# Design review: an antibody Fv against SdhE

The surface this antibody covers on SdhE, an FAD assembly factor from Gammaproteobacteria, consists of a loop rich in serine and proline and parts of the neighbouring helices. It carries several acidic side chains.

Target sequence: MAEADRLRWRCRRGMRELDELLIPFYDNRYAGLDQGERLAFERLLEYADQVLLEVLMERMSPSDPDIAHVVAEIRRTVVPAT

Starting design: VH: QVQLVQSGAEVKKPGASVKVSCKASGYTFTSYAINWVRQAPGQGLEWMGWISIKYGTTNYAQKVQGRVTMTADTSTSTAYMDLRSLRSDDTAVYYCARMSTWGGSVLLDVWGQGTTVTVSS VL: DIVMTQTPLSLSVTPGQPASISCKSSQSLLDFEGINNLYWYLQKPGQPPQLLIYKASNRASGVPDRFSGSGSGTDFTLKISRVEAEDVGIYYCMQGLFLPFTFGQGTKVEIK

The predicted pose of the binder on its target:
Amino acid sequence: MAEADRLRWRCRRGMRELDELLIPFYDNRYAGLDQGERLAFERLLEYADQVLLEVLMERMSPSDPDIAHVVAEIRRTVVPAT
Amino acid sequence: QVQLVQSGAEVKKPGASVKVSCKASGYTFTSYAINWVRQAPGQGLEWMGWISIKYGTTNYAQKVQGRVTMTADTSTSTAYMDLRSLRSDDTAVYYCARMSTWGGSVLLDVWGQGTTVTVSS
Amino acid sequence: DIVMTQTPLSLSVTPGQPASISCKSSQSLLDFEGINNLYWYLQKPGQPPQLLIYKASNRASGVPDRFSGSGSGTDFTLKISRVEAEDVGIYYCMQGLFLPFTFGQGTKVEIK
């Protein structure tokens, strides 16, 4: 299985809230990320689903600034400004 | 030799502002975040926030949210912490500290010498 | 916020004798990789804090091997096998799992 297909598959969590953030971000922005951003995104995907949701909803703050940056980029890319 | 050198001591009245500088040398400034940690007289350490130099993003401790701004000037390799609306309980030594994120590790590995801020009426 | 509790708050040690400091967190510091996000710092008199131990048990560069860290989850220990005069100061544990970073109250180590 191609590495890109494996990573996209890891973005699919089976939760609508997560899938609607992670999959569009991967499809539209991942290729444009620098190496550090890509590594941080891959590390973000290692969070358990409940923690990942809390982080993406900004109810928890990651201690790693690179992960925090990628969370902000995901939200900017797919969360509508309101 | 990695080094953080901070600005000198400040004496302020309540309601004033203070801006502490933290000049970095000996490493690639944009590759590390800068944290600010303070220590009131005879007390322990209290984290105030960090700035990611690479991305310009900040995170502030809730206790100082709304009163603090952390910035950086990459042309001079200097980080700044501006604390407004000072109170007597802001009297402390303020430290800047470099944070390594290499390999996902959170290390406050290099600290500045500290800047004493005294707020007295 | 994750609360960090150190005991004892003060130690007076005869030179050459061991010292042990306990740090307990209000919740587990294990991350998804199984790594304990617990750090130890020493603040010598008149100096800024310096890193001693990272990820619960790893000595920072230049730290003598008489310092050792152990523990997992919520219970952690720093041990000094033989205390020397240069080890005097205040020892802090810190959690680095989630913001805000939080420190224990500190343990003052003195030579008697």

All structures and binding effects here are computed, not measured, and may be mistaken. Numbering is sequential along each chain. Binder residues are marked heavy or light, and unmarked residues belong to the target.

## Trial 1: Heavy position 52

Heavy Ser52→Asn lengthens a CDR-H2 side chain that only grazes the target's Pro65. The mutation is predicted to improve binding and enters the running best.

The asparagine rests against Pro65 and hydrogen bonds to its backbone and to Asp66, while heavy Tyr55 gains a hydrogen bond to Asp34. The longer amide probably reaches partners that serine cannot.

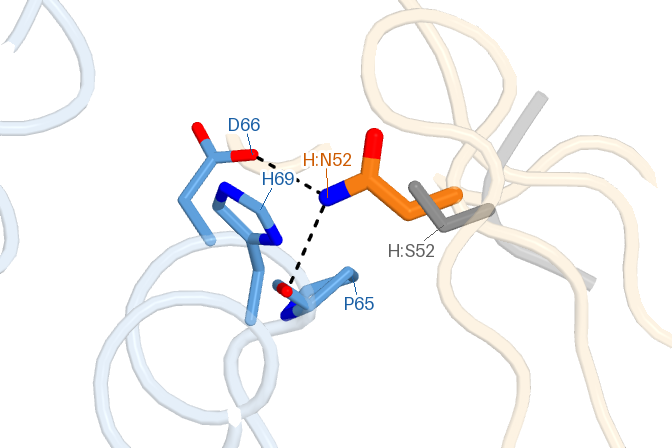
Heavy Ser52→Asn beside Pro65, Asp66 and His69, with the old side chain gray, the new one orange and target residues blue. The close-ups each come from a single predicted structure, whose polar contacts are dashed; some don't hold up in repeat predictions, and the text doesn't count them.

## Trial 2: Light positions 32 and 33

Light Phe32→Ile + light Glu33→Asn replaces a ring lying against Glu46 and Tyr47 and an acid that forms a salt bridge with Arg43. The pair scores level with the running best and is not kept.

Isoleucine only brushes the ring's partners, and asparagine makes no lasting contact. These CDR-L1 interactions appear to contribute little, unless the two effects cancel.

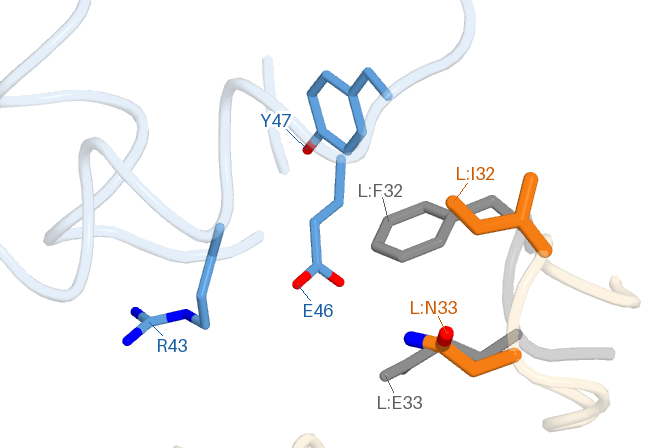
Light Phe32→Ile + light Glu33→Asn with Arg43, Glu46 and Tyr47.

## Trial 3: CDR-H3 and light position 99

This trial combines heavy Gly104→Pro + heavy Val106→Ile + heavy Leu107→Pro + light Leu99→Ala. Of the original heavy residues, only the valine steadily touches the target, at Ser63. The light leucine lies against Ser61 and shares a backbone hydrogen bond with it. The prediction is essentially unchanged, and the running best stands.

None of the new heavy residues holds a contact. Alanine keeps the Ser61 bond, which needs no particular side chain and may explain the tolerance there.

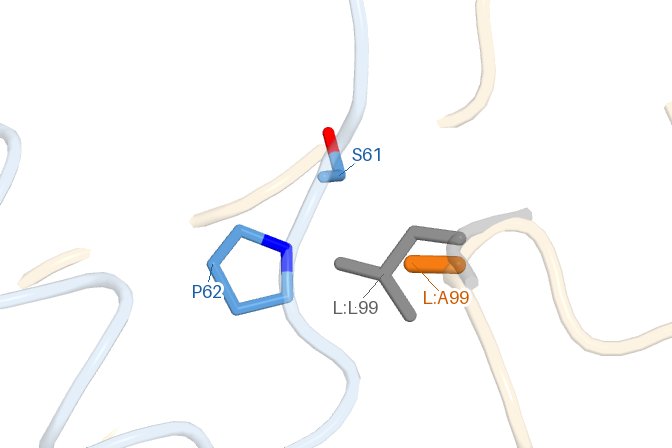
Light Leu99→Ala next to Ser61 and Pro62.

## Trial 4: Heavy position 101 and CDR-L3

The mutations are heavy Thr101→Val + light Gly96→Ser + light Leu99→Ala + light Phe101→Leu. Beforehand, the threonine touches Pro65, the leucine meets Ser61, and the glycine and phenylalanine contact Ser63. The variant comes out about even and is set aside.

The new valine and leucine make only glancing contacts, but the backbone bonds from light positions 96 and 99 to Ser63 and Ser61 survive. CDR-L3 seems to work largely through its main chain.

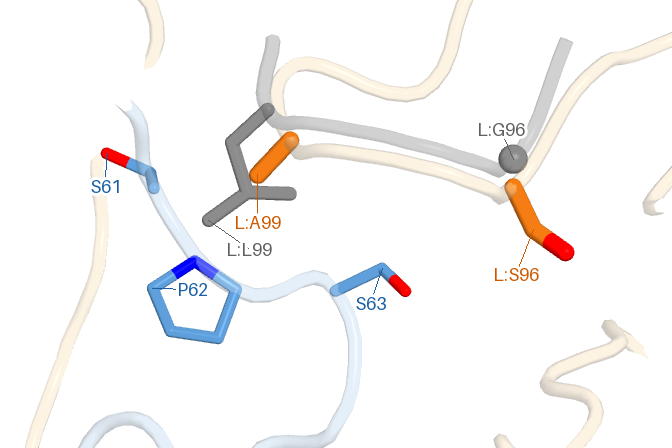
Light Leu99→Ala + light Gly96→Ser along Ser61, Pro62 and Ser63.

## Trial 5: Heavy positions 55 and 106

Heavy Tyr55→Leu + heavy Val106→Ala shrinks two side chains. The tyrosine lies against Asp34, Glu37 and His69, hydrogen bonding to Asp34 and the Glu37 backbone, while the valine touches Ser63. The pair scores far below the running best and is dropped.

No reliable model of the complex emerges, so the new contacts are unknown. Losing the tyrosine's ring and hydroxyl is the likelier cause, since trial 3 gives up the valine's contact at no net cost, but neither mutation is isolated.

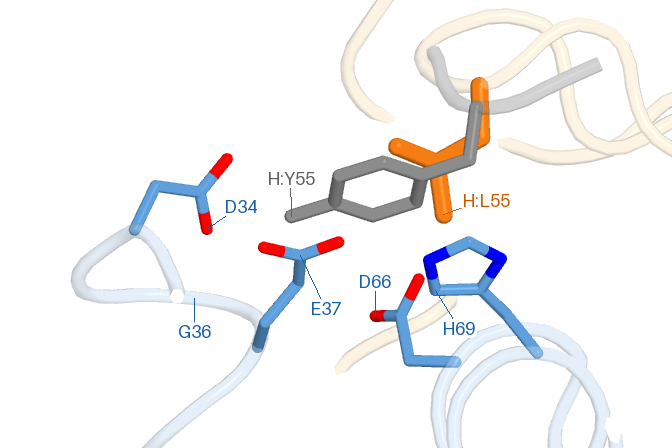
Heavy Tyr55→Leu with Asp34, Glu37 and His69.

## Trial 6: Heavy positions 100 and 101

Heavy Ser100→Pro + heavy Thr101→Asn changes a serine with no stable target contact and the threonine resting on Pro65. The design comes out ahead in the prediction and becomes the running best.

Asparagine sits against Asp66, and their backbones hydrogen bond. Proline skims Pro65, and heavy Val106 leaves Ser63. The rigid proline may shape the loop for the new bond, although the credit belongs to the pair.

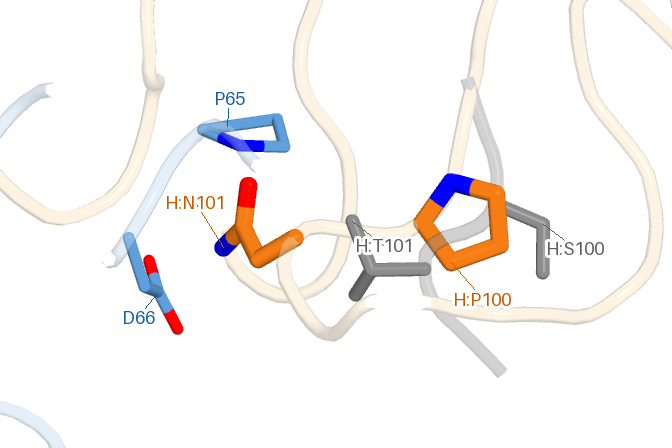
Heavy Ser100→Pro + heavy Thr101→Asn near Pro65 and Asp66, with the old binder overlaid on the new pose.

## Trial 7: Heavy position 54

Heavy Lys54→Arg exchanges a basic residue in marginal contact with Asp34 for another. Predicted binding hardly moves, so the lysine stays.

Arginine finds no steady partner, suggesting that neither side chain matters much in this pose.

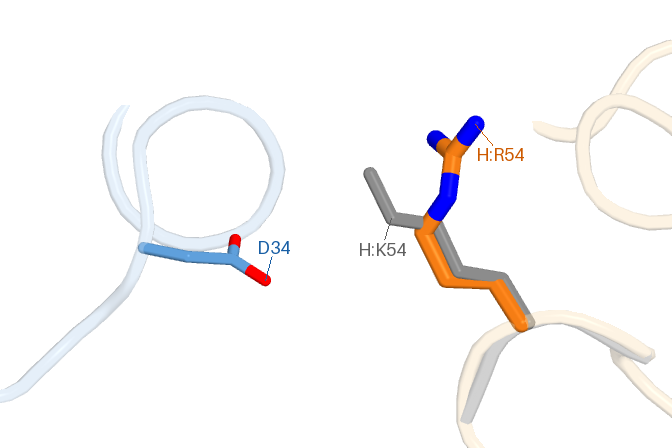
Heavy Lys54→Arg and the target's Asp34.

## Trial 8: Heavy position 54 and CDR-H3

In heavy Lys54→Arg + heavy Met99→Gly + heavy Trp102→Asp + heavy Leu107→Ile, only the methionine starts with a firm contact, on Pro65. The lysine grazes Asp34, the tryptophan grazes Asp64 and Asp66, and the leucine has no steady partner. The combination scores above the running best, and all four mutations carry forward.

The aspartate's backbone hydrogen bonds to Arg43, while the other three make no lasting contact. Its negative charge may also suit that arginine, but this trial cannot separate the contributions.

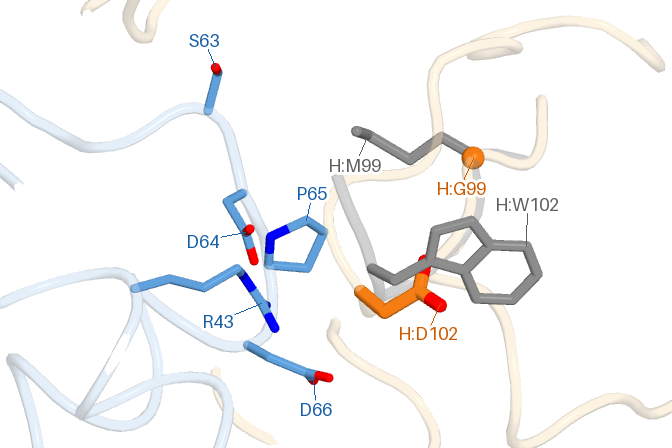
Heavy Trp102→Asp + heavy Met99→Gly with Arg43 and the stretch from Ser63 to Asp66.

## Trial 9: Heavy position 102

Heavy Asp102→Trp restores the original residue where the backbone now bonds to Arg43. The reversal is predicted to impair binding, and aspartate is retained.

Tryptophan lies against Arg43 and Asp66, and heavy Gly103 gains a backbone bond to Asp64, but the Arg43 hydrogen bond disappears. Aspartate itself therefore helps in this setting, perhaps because a small acid suits Arg43 better than a bulky ring does.

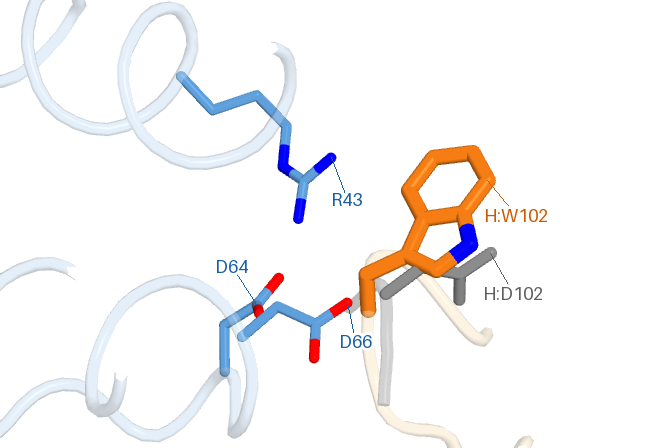
Heavy Asp102→Trp among Arg43, Asp64 and Asp66.

## Trial 10: CDR-H3, CDR-L1 and CDR-L3

Here the set is heavy Asp102→Pro + heavy Gly103→Arg + light Phe32→Tyr + light Gly96→Tyr. The aspartate bonds to Arg43, the heavy glycine brushes Arg43 and Asp64, the phenylalanine meets Glu46 and Tyr47, and the light glycine bonds to Ser63. The variant falls far behind in the prediction and is discarded.

Both bonds vanish, as does the one between heavy Asn101 and Asp66. The new arginine presses against Arg43, and light Tyr32 touches Tyr47 and Val51. Charge repulsion and lost backbone bonds are both plausible causes.

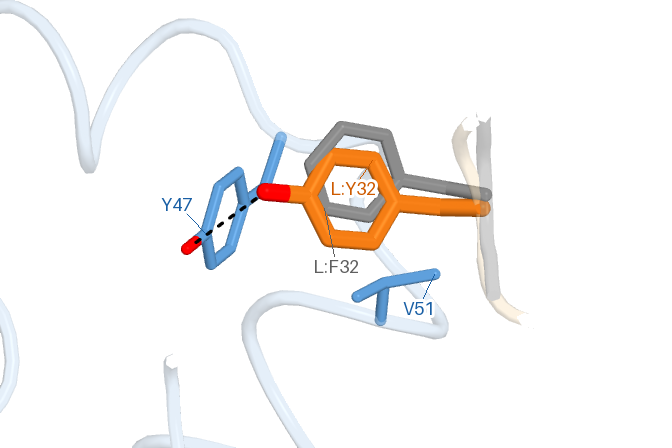
Light Phe32→Tyr by Tyr47 and Val51, with the old binder overlaid on the new pose.

## Trial 11: Heavy positions 33 and 102

Heavy Ala33→Tyr + heavy Asp102→Gln enlarges a CDR-H1 residue on Pro65 and neutralizes the one bonded to Arg43. A large loss of binding is predicted, leaving the running best in place.

Tyrosine still touches Pro65, but glutamine only skims Arg43, Asp64 and Asp66. CDR-H3 loses its backbone bonds to Arg43 and Asp66, so either mutation, or both, may displace that loop.

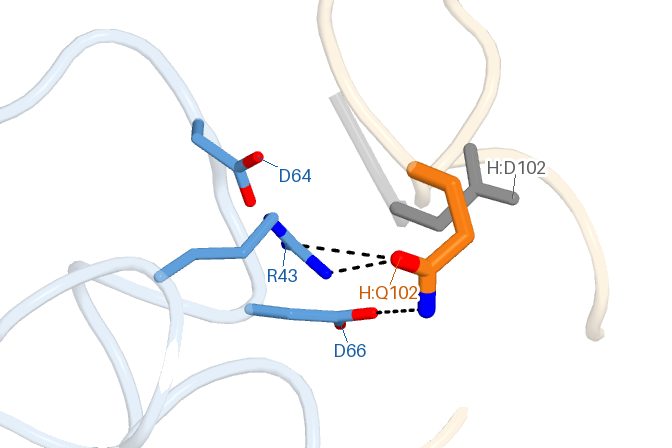
Heavy Asp102→Gln with Arg43, Asp64 and Asp66.

## Trial 12: Heavy position 57

Heavy Thr57→Leu replaces a residue that both touches and hydrogen bonds to His69. It scores far below the running best and is rejected.

Leucine settles on Ala68 instead. Heavy Asn52 loses its bond to Asp66, and heavy Asp102 comes close to that like-charged residue. The threonine's hydroxyl probably helps align the heavy chain beyond its own contact.

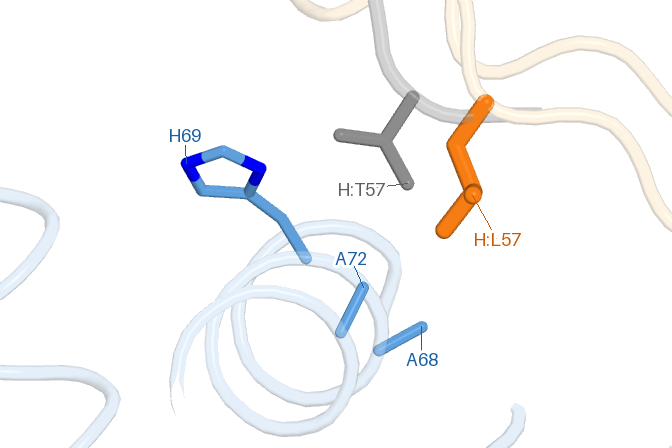
Heavy Thr57→Leu beside Ala68, His69 and Ala72.

## Trial 13: CDR-H3 and CDR-L3

Heavy Asn101→Phe + heavy Asp102→Glu + light Leu99→Ala + light Phe101→Ile alters the heavy residues bonded to Asp66 and Arg43, along with light side chains covering Ser61 through Ser63. The design comes out far behind in the prediction and is not adopted.

Of the four, only the alanine keeps a steady contact, its backbone bond to Ser61. Similar light mutations are tolerated in trial 4, which points toward the heavy pair without proving it responsible.

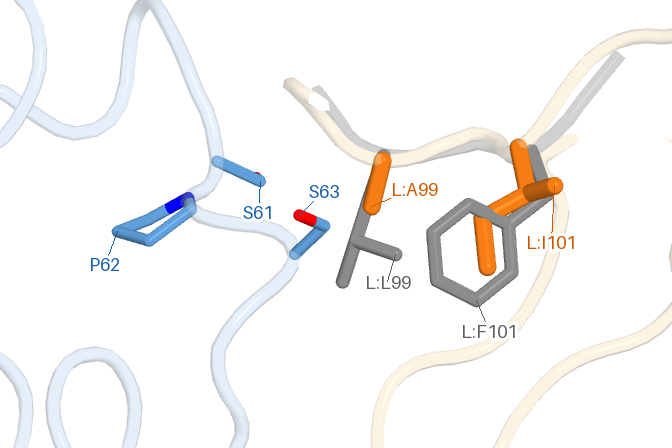
Light Leu99→Ala + light Phe101→Ile along Ser61, Pro62 and Ser63.

## Trial 14: Heavy positions 52 and 101

Heavy Asn52→Ser + heavy Asn101→Gly removes two asparagines that bond to Asp66, the first also bonding to Pro65. This is predicted to impair binding severely, so both asparagines stay.

Serine scarcely reaches Pro65, and glycine has no stable contact. Heavy Arg54 gains a salt bridge to Asp66 and heavy Asn59 a hydrogen bond to Ser61, but these apparently cannot replace the lost network, which includes the bond from heavy Tyr55 to Asp34.

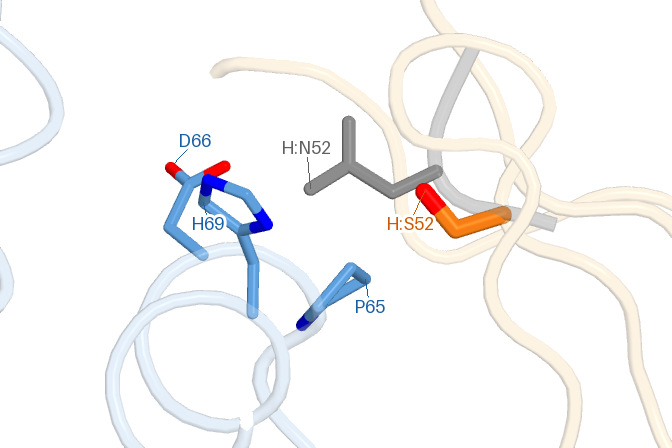
Heavy Asn52→Ser near Pro65, Asp66 and His69.

## Trial 15: Heavy position 33

Heavy Ala33→Tyr, on its own, puts a ring where a methyl group meets Pro65. It scores below the running best, which keeps its alanine.

The Pro65 contact persists, but heavy Asn101 now touches Asp66 without their backbone bond, suggesting that the ring nudges CDR-H3. The larger drop in trial 11 implies an additional cost from heavy Asp102→Gln.

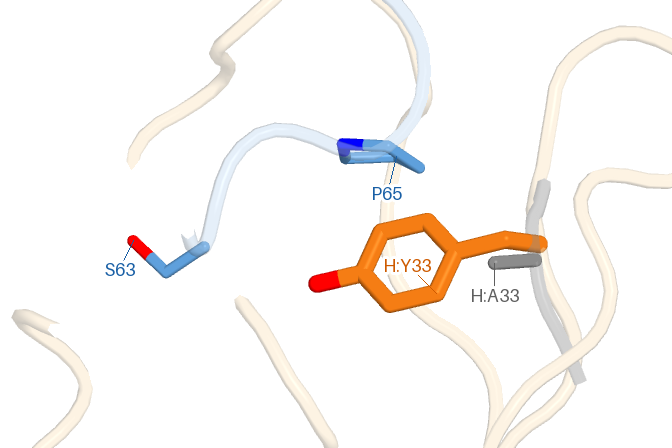
Heavy Ala33→Tyr with Ser63 and Pro65.

## The overall best design

The design from trial 8 is the overall best, scoring far above the start with a confidently modelled interface. Its light chain is unchanged, and its heavy chain carries Ser52→Asn + Lys54→Arg + Met99→Gly + Ser100→Pro + Thr101→Asn + Trp102→Asp + Leu107→Ile.

Final design: VH: QVQLVQSGAEVKKPGASVKVSCKASGYTFTSYAINWVRQAPGQGLEWMGWINIRYGTTNYAQKVQGRVTMTADTSTSTAYMDLRSLRSDDTAVYYCARGPNDGGSVILDVWGQGTTVTVSS VL: DIVMTQTPLSLSVTPGQPASISCKSSQSLLDFEGINNLYWYLQKPGQPPQLLIYKASNRASGVPDRFSGSGSGTDFTLKISRVEAEDVGIYYCMQGLFLPFTFGQGTKVEIK

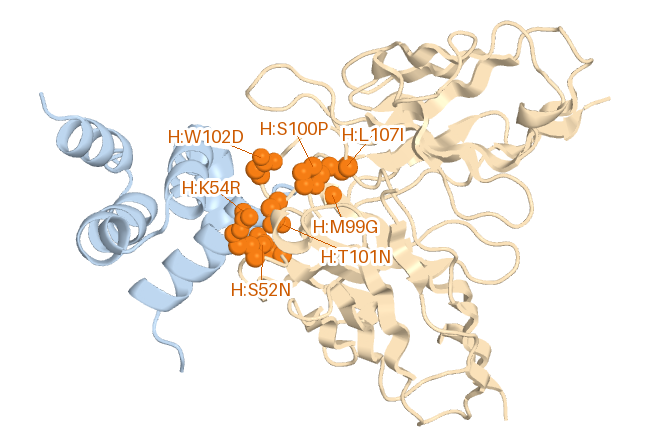
The whole final complex, with the target pale blue, the binder pale orange and side chains that differ from the start as orange spheres.

## What SdhE wants from a binder

The predictions favor well-placed hydrogen bonds around Pro65 and Asp66. In CDR-H2, that means an amide at heavy Asn52, a small hydroxyl-bearing residue at heavy Thr57 for His69, and probably the phenol of heavy Tyr55 for Asp34 and Glu37. Heavy Trp50 covers Ser63 through Pro65 but is untested.

In CDR-H3, they favor heavy Pro100 paired with heavy Asn101, followed by the short acid of heavy Asp102, an arrangement that presents backbone to Asp66 and Arg43. Light positions 96, 97 and 99 hold Ser63 and Ser61 through backbone bonds, and several light side chains tolerate modest changes.

The predictions argue against bulk at heavy positions 33 and 102 and against a hydrophobic replacement at heavy position 57. Less certainly, they disfavor a positive charge beside Arg43 and a large ring at light position 96.